Client: The target is the lanthionine synthetase C-like protein from Bacteroides: MEKNGHIKLQSIANILLINIQHIDKLGLWNGKMGVILFFYHYGRYVDKSFYEDVADSLLDLVIEAVSRSAHSDSYALLSSVGIGIEYLLAQQFVESDSDDLLEDFDKYLLRGGSRASSLMQSLYMHVRKEQNILNLSGLLELKNELSPYSSMSIIEEIAQYPLTFSELAWEGLNILNQISNRE

The starting nanobody, numbered sequentially like the target, is: QVQLVESGGGLVQAGGSLRLSCAASGRTFSNSAMGWFRQAPGKERDIVAAITRLLLVTYYADSVKGRFTISRDNAKNTVYLQMNSLKPEDTAVYYCNAVGTGDYLEPLDGSWGQGTQVTVSS

Co-folded model of the target and the binder:
Amino acid sequence: MEKNGHIKLQSIANILLINIQHIDKLGLWNGKMGVILFFYHYGRYVDKSFYEDVADSLLDLVIEAVSRSAHSDSYALLSSVGIGIEYLLAQQFVESDSDDLLEDFDKYLLRGGSRASSLMQSLYMHVRKEQNILNLSGLLELKNELSPYSSMSIIEEIAQYPLTFSELAWEGLNILNQISNRE
Amino acid sequence: QVQLVESGGGLVQAGGSLRLSCAASGRTFSNSAMGWFRQAPGKERDIVAAITRLLLVTYYADSVKGRFTISRDNAKNTVYLQMNSLKPEDTAVYYCNAVGTGDYLEPLDGSWGQGTQVTVSS
């Protein structure tokens, strides 16, 4: 009878809202981009445009920040944000032409052909080509295999530390995926 | 704790081929991207290739592109490195490990296996 998933999601959303100004990093796995994904999904889940509006505002900030510092940003960071944006387009949370929205990302990440300097850059190139793999279950599997936080030693350290806001967002996405798969 | 067992090295003449295998145990293989690294005498350990678990997306260092192929068999918990057109500069001890997502393809775990020696004679 208890709706533990609903209560936990609401708590996550409230914590992230209260602390939104303290989420400094931009990336998909460890920053704002993951929080953006959570708010889009949660807004769709509760059918409230307020959360989608919050996600829109955060996305504008991320795009602006990346545009200002793209020359100095790491290819792995740019790749993770780009993968996040492609995911949002594939899930129809954002309505735009992907070639237009990702123009600067493609410019920096695809220049000179095979200039990939990281596994994340290779993954961005793959995702830009094969968008049919971008659903929430697949994204969560990618998170689990690619996140440094998923190591055994990190699990032991988590028992001594509160979750980061990014980790909380990904916990929320995991709950939303579980609920979706039951229906 | 991850246990990593590399095998398949040996002595081969330039232009030859070798296939390396890495048996990995524990949660690291089932949850992680994997990579091959190599260390020549007196040099630092460098990334050679990496492969993701789900999508099998690959990365290769420039020095090995077109000659080496990384693959994995998730049912057997094994990662492979097919090395073709071998050169004397490929001589090194080869190691496998889980890799992270940063710009640095660093191992997620600081533990290394014994490695497998590859020696390419001219």

Consultant: Every structure and binding outcome here comes from prediction, and nothing has been measured.

Client: The first round changes binder Ser32 to Gly. What happens?

Consultant: Ser32, in CDR1, only grazes target Glu145. The mutation is predicted to diminish binding sharply, leaving no reliable pose. So faint a contact hardly explains that, though glycine may loosen the loop. The starting design remains our reference, the best so far.

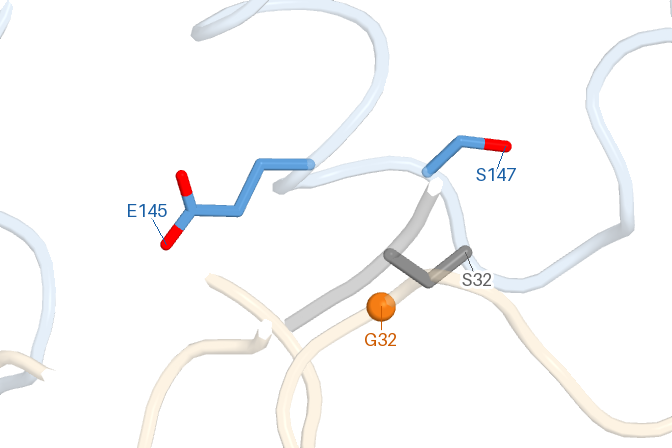
Ser32 to Gly near target Glu145 and Ser147, with the old side chain gray, the new orange and the target blue. Only one of the repeated predictions is pictured each time, with dashes for its possible hydrogen bonds; only those that persist from model to model count as bonds in the text.

Client: What about Arg53 to Glu with Asp103 to Pro?

Consultant: In CDR2, Arg53 rests against target Glu145 and hydrogen-bonds to it through its backbone. In CDR3, Asp103 hydrogen-bonds to target Ser74 and the backbone of Tyr75 and Ala76. The pair is predicted to diminish binding greatly and is discarded. No convincing complex emerges. Glutamate might repel Glu145, and proline cannot supply aspartate's hydrogen bonds, but either could be responsible.

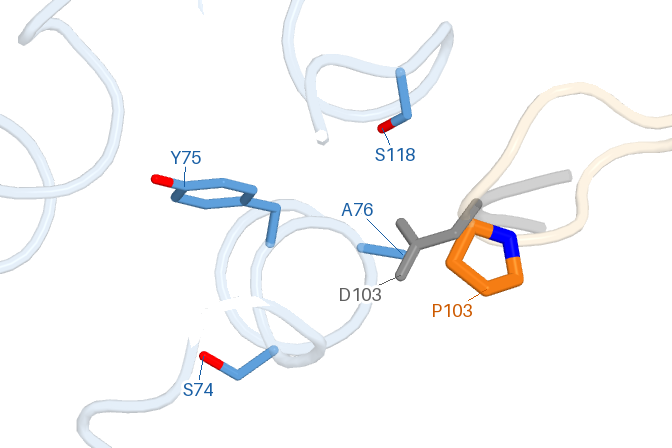
Asp103 to Pro beside target Ser74, Tyr75 and Ala76.

Client: And Gly102 to Phe with Asp103 to Ala?

Consultant: Gly102 brushes target Ala76 and Ser118, while Asp103 holds the target's Ser74 to Ala76 stretch. Predicted binding diminishes steeply, so the reference stands. The nanobody has no dependable placement. Alanine's lack of a carboxylate is a plausible cause, though the added ring could also contribute.

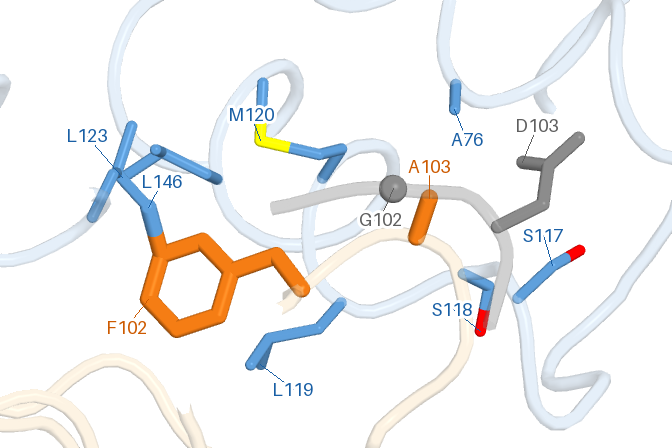
Gly102 to Phe and Asp103 to Ala, with target Ala76, Ser118 and Met120.

Client: How does Leu54 to Phe fare?

Consultant: Leu54, in CDR2, lies against target Gly138 and Glu141, with its backbone bonded to Glu145. This mutation is predicted to boost binding and enters the reference. Phenylalanine keeps those contacts and adds target Leu142, although binder Leu108 loses its contact with target Pro148. The broad ring probably covers more of the helix, where glycine leaves room.

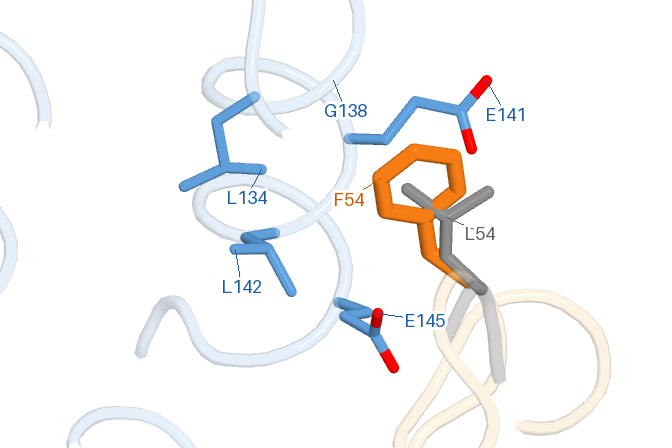
Leu54 to Phe among target Gly138, Glu141, Leu142 and Glu145.

Client: What does Leu56 to Gly do?

Consultant: Leu56, also in CDR2, has no lasting contact with the target. Predicted binding is essentially unchanged, and the reference keeps leucine. Glycine finds no partner either, suggesting that this side chain contributes little to the interface.

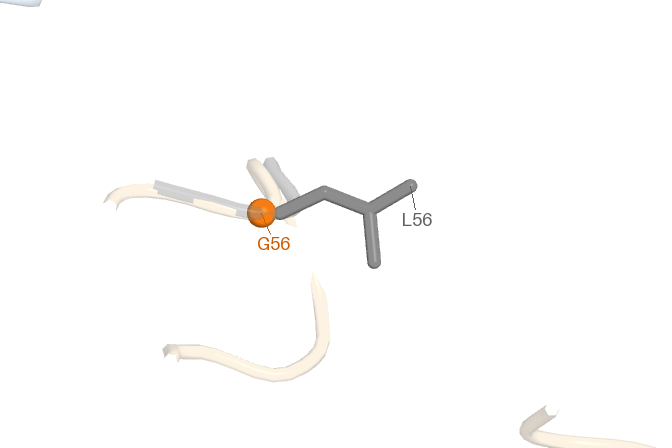
Leu56 to Gly, with no target residue near enough to draw.

Client: The next round pairs Val57 to Leu with Asp103 to Leu.

Consultant: Val57, in CDR2, nestles against target Ser122, Leu123 and His126, and Asp103 bonds to the target backbone at Tyr75 and Ala76. Together the mutations are predicted to diminish binding severely, and neither is kept. The pose becomes uncertain. Leucine cannot replace aspartate's hydrogen bonds and may crowd the helix at binder position 57, but these effects are not separated.

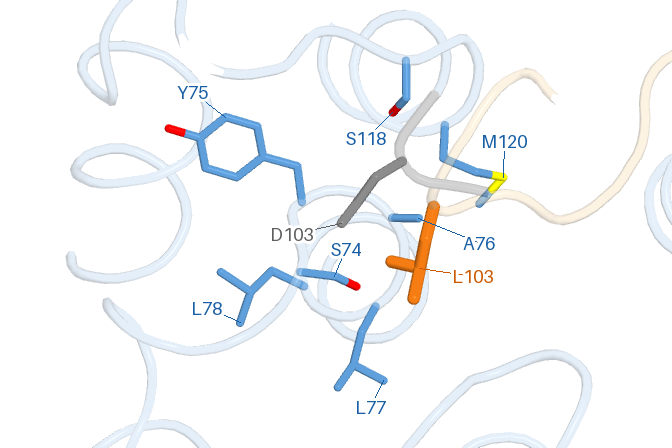
Asp103 to Leu, overlaid on the earlier pose near target Ser74, Tyr75 and Ala76.

Client: What about Thr52 to Lys with Asp103 to Ser?

Consultant: Thr52, in CDR2, touches target Leu119, and Asp103 makes the same backbone bonds. Binding is predicted to diminish greatly, so both are dropped. With no trustworthy pose, I can only infer that lysine suits the hydrophobic contact poorly, or that serine is too short to stand in for aspartate.

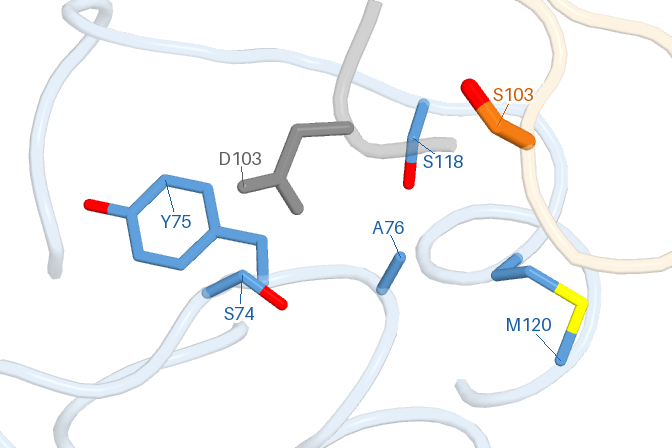
Asp103 to Ser, placed on the earlier pose beside target Ser74, Tyr75 and Ala76.

Client: And Ala50 to Ser with Val57 to Ile?

Consultant: Ala50, in CDR2, lightly touches target Leu119, and Val57 meets Ser122, Leu123 and His126 on that helix. The prediction is heavily diminished binding, and the reference holds. No clear binding mode remains, even with Asp103 intact. This patch may resist added polarity, added bulk or both.

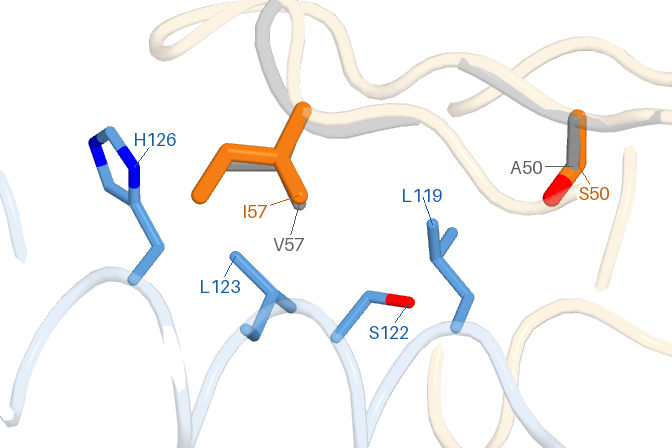
Ala50 to Ser and Val57 to Ile, overlaid on the earlier pose with target Leu119, Ser122, Leu123 and His126.

Client: What comes of Phe54 to Asn with Gly102 to Ser?

Consultant: Phe54 covers target Gly138, Glu141 and Leu142, while Gly102 skims Ala76 and Ser118. The pair is predicted to diminish binding and is set aside. Asn54 hydrogen-bonds to target Glu141 and retains the backbone bond to Glu145, while Ser102 only grazes Ala76. Binder Ala33 and Arg53 gain contacts with target Glu145, and Leu108 with Pro148. These gains may not repay the lost aromatic packing, though serine could share the blame.

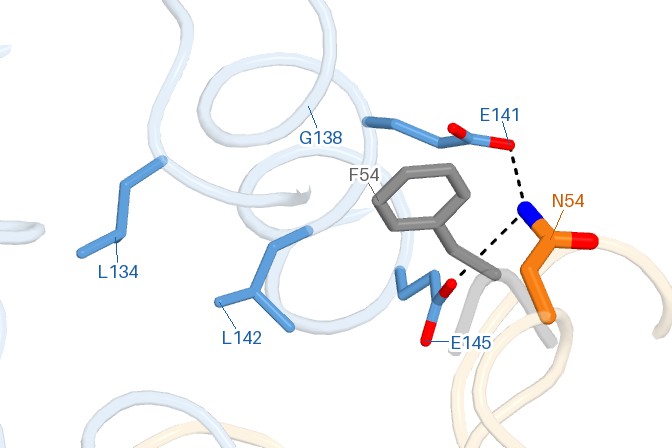
Phe54 to Asn beside target Gly138, Glu141, Leu142 and Glu145.

Client: How about Arg53 to Lys with Thr101 to Gly?

Consultant: Arg53 bonds through its backbone to target Glu145, and Thr101, in CDR3, leans on target Trp29, Met120 and Leu146. This round is predicted to boost binding, and both mutations join the reference. Lys53 preserves its bond, Gly101 forms a backbone-to-backbone hydrogen bond with target Leu146, and binder Leu108 regains Pro148. Removing a side chain may let the backbones approach, although lysine's share is unknown.

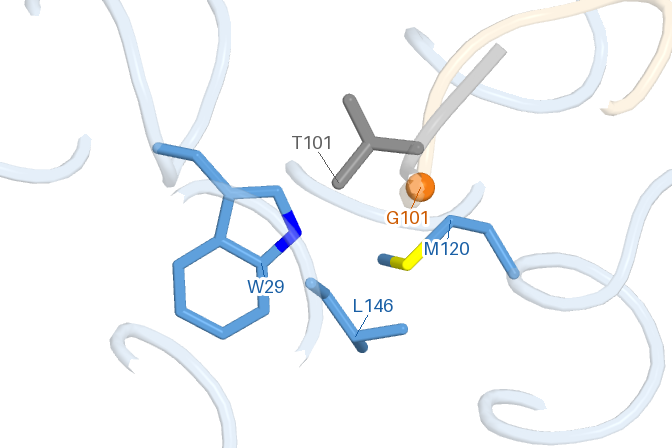
Thr101 to Gly near target Trp29, Met120 and Leu146.

Client: What if the mutation is Gly101 to Val?

Consultant: Gly101 has that backbone bond to target Leu146. Valine is predicted to diminish binding, so glycine stays. Val101 touches target Trp29 and Leu146, and binder Tyr59 gains target Ala116, but the hydrogen bond disappears. Like threonine, this branched residue may hold the backbones apart.

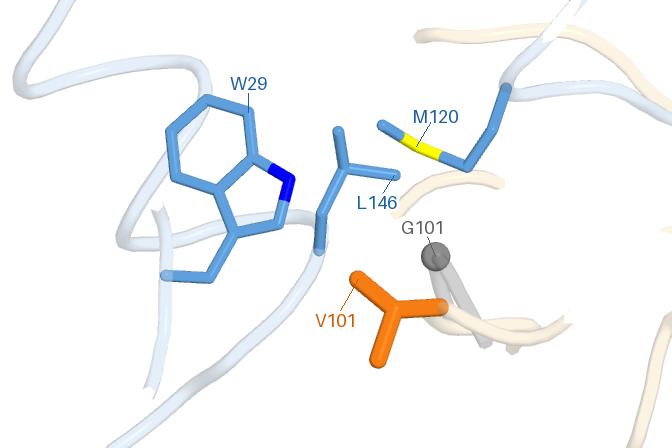
Gly101 to Val with target Trp29, Met120 and Leu146.

Client: And Gly101 to Met?

Consultant: Starting from the same bond to target Leu146, predicted binding diminishes, and the reference is retained. Methionine reaches target Trp29, Met120 and Leu146, and binder Thr28 picks up Pro148, yet the bond is again missing. Even an unbranched side chain apparently offers less here than close backbone pairing.

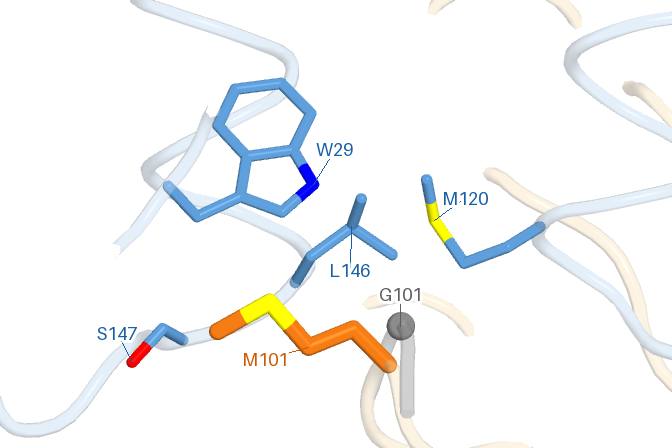
Gly101 to Met among target Trp29, Met120, Leu146 and Ser147.

Client: What does Gly102 to Trp do?

Consultant: Gly102 now just brushes target Ala76. Predicted binding stays about level, so tryptophan is not adopted. It spreads over target Trp29, Lys143, Leu146, Ser147 and Pro148, while binder Ala50 loses target Leu119. Gains and losses may cancel. Since bulk is tolerated here, Asp103 to Ala looks the likelier culprit in its earlier pairing with Gly102 to Phe.

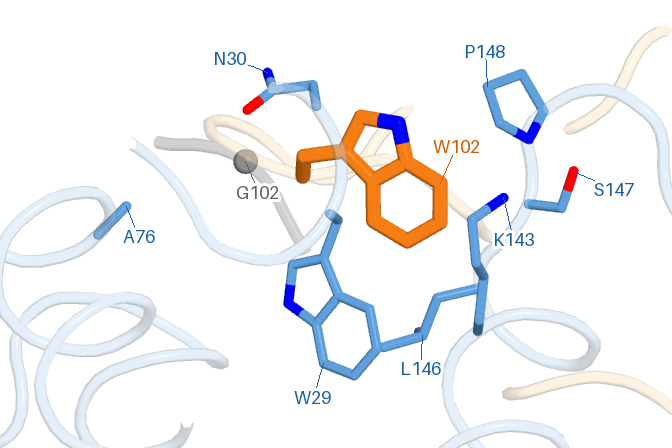
Gly102 to Trp near target Trp29, Lys143, Leu146 and Pro148.

Client: This round combines Tyr104 to Asn with Leu105 to Lys.

Consultant: Both sit in CDR3, where Tyr104 has no stable target partner and Leu105 touches target Leu119. The combination is predicted to boost binding and becomes the reference. Neither new residue engages the target consistently, so contacts do not explain the gain. Polar side chains may simply suit an exposed stretch of loop.

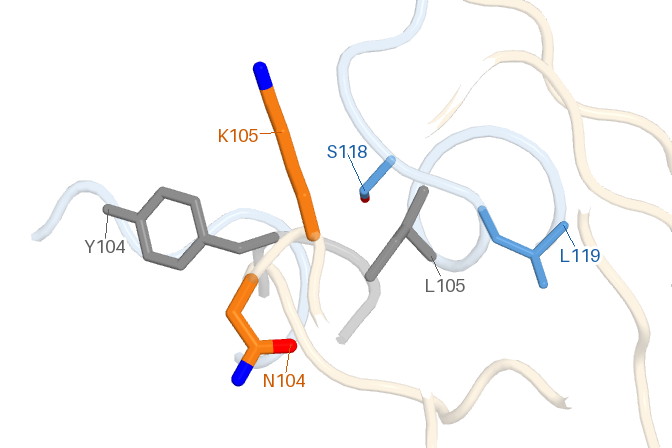
Tyr104 to Asn and Leu105 to Lys, with target Ser118 and Leu119.

Client: What about Gly100 to Lys?

Consultant: Gly100, in CDR3, makes glancing contact with target Leu146. Binding is predicted to diminish, and glycine is kept. Lysine touches Leu146 just as faintly, so the cost may lie in loop shape, since glycine permits backbone angles that other residues disfavor.

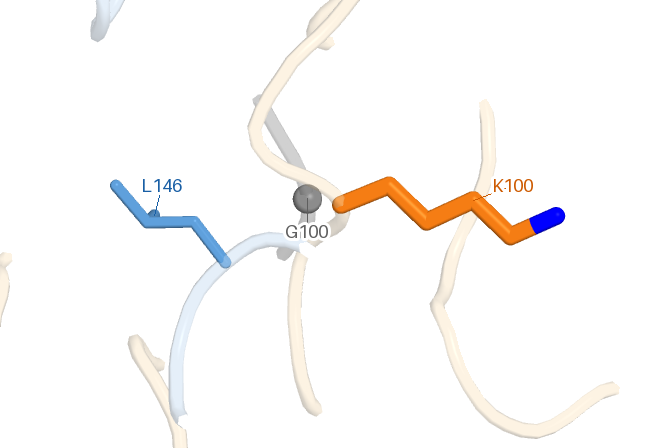
Gly100 to Lys beside target Leu146.

Client: How does Phe54 to Leu, restoring the starting residue, turn out?

Consultant: Phe54 still lies across target Gly138, Glu141 and Leu142, with its backbone bonded to Glu145. The reversal is predicted to diminish binding drastically, so phenylalanine stays. No reliable pose is found, although leucine supported one in the starting design. The intervening mutations may have made the interface more dependent on the ring.

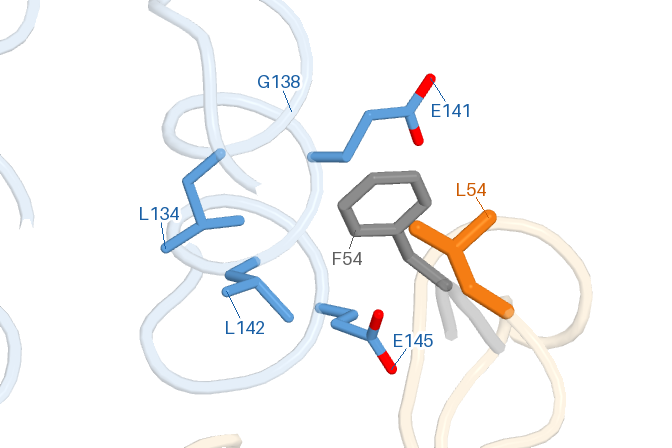
Phe54 to Leu, superimposed on the earlier pose near target Gly138, Glu141 and Leu142.

Client: And Asn31 to Glu with Leu108 to Gln?

Consultant: Asn31, in CDR1, skims target Asn144 and Glu145, while Leu108, in CDR3, rests on target Pro148. Greatly diminished binding is predicted, and neither mutation is carried forward. The placement is uncertain. Charge repulsion near Glu145 or loss of a hydrophobic partner for proline could account for it.

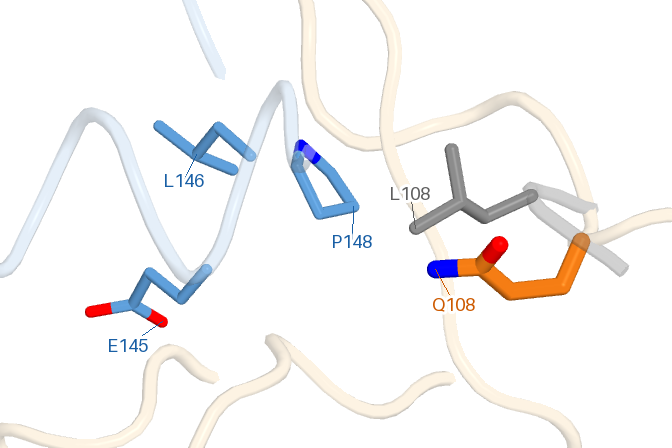
Leu108 to Gln, laid over the earlier pose with target Glu145, Leu146 and Pro148.

Client: What happens with Ser32 to Glu and Leu108 to Tyr?

Consultant: Ser32 lightly contacts target Glu145, and Leu108 meets Pro148. These mutations are predicted to diminish binding sharply, leaving the reference in place. No credible complex results. Glutamate again lands near an acidic residue, and tyrosine may be too large, but neither is tested alone.

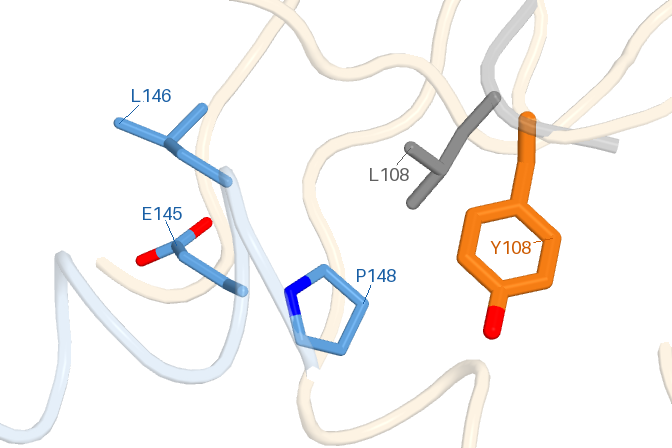
Leu108 to Tyr, set on the earlier pose beside target Glu145, Leu146 and Pro148.

Client: Which design is best overall?

Consultant: It carries Arg53 to Lys, Leu54 to Phe, Thr101 to Gly, Tyr104 to Asn and Leu105 to Lys. Together they are predicted to boost binding greatly over the start, with a confidently modelled interface. Its sequence is: QVQLVESGGGLVQAGGSLRLSCAASGRTFSNSAMGWFRQAPGKERDIVAAITKFLLVTYYADSVKGRFTISRDNAKNTVYLQMNSLKPEDTAVYYCNAVGGGDNKEPLDGSWGQGTQVTVSS

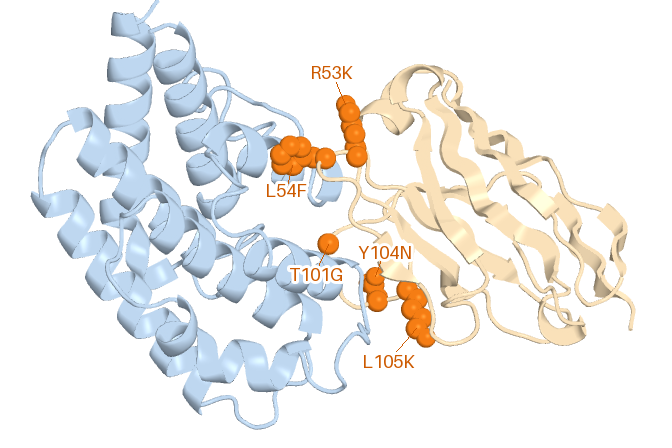
The whole final complex, with the target pale blue, the binder pale orange and side chains that differ from the start as orange spheres.

Client: So what does this target want from a binder?

Consultant: The predictions favor a largely hydrophobic CDR2 against the target's helices. Aromatic Phe54 covers target Gly138, Glu141 and Leu142, and Leu55 meets His126 and Ile133. Compact Ala50, Thr52 and Val57 fit the target helix from Leu119 to His126, with Tyr59 along Ala116 to Leu119. Elsewhere, binder Leu108 covers target Pro148, and framework Asp62 forms a salt bridge with target Arg115.

They also favor hydrogen bonds from the binder's backbone: Ala33, Lys53 and Phe54 to target Glu145, Thr58 to Ser122, and Gly101 to Leu146. Glycine is preferred at binder positions 100 and 101, polar residues suit 104 and 105 as a pair, and 56 and 102 show some tolerance.

The predictions argue against shrinking Phe54, adding side chains at 100 or 101, or putting glycine at 32. Paired mutations suggest, less firmly, avoiding acidic residues near target Glu145, enlarging Val57, or replacing Leu108. Binder Asp103 also seems worth keeping: it is not among the final design's contacts, but every pair that replaces it is predicted to diminish binding greatly.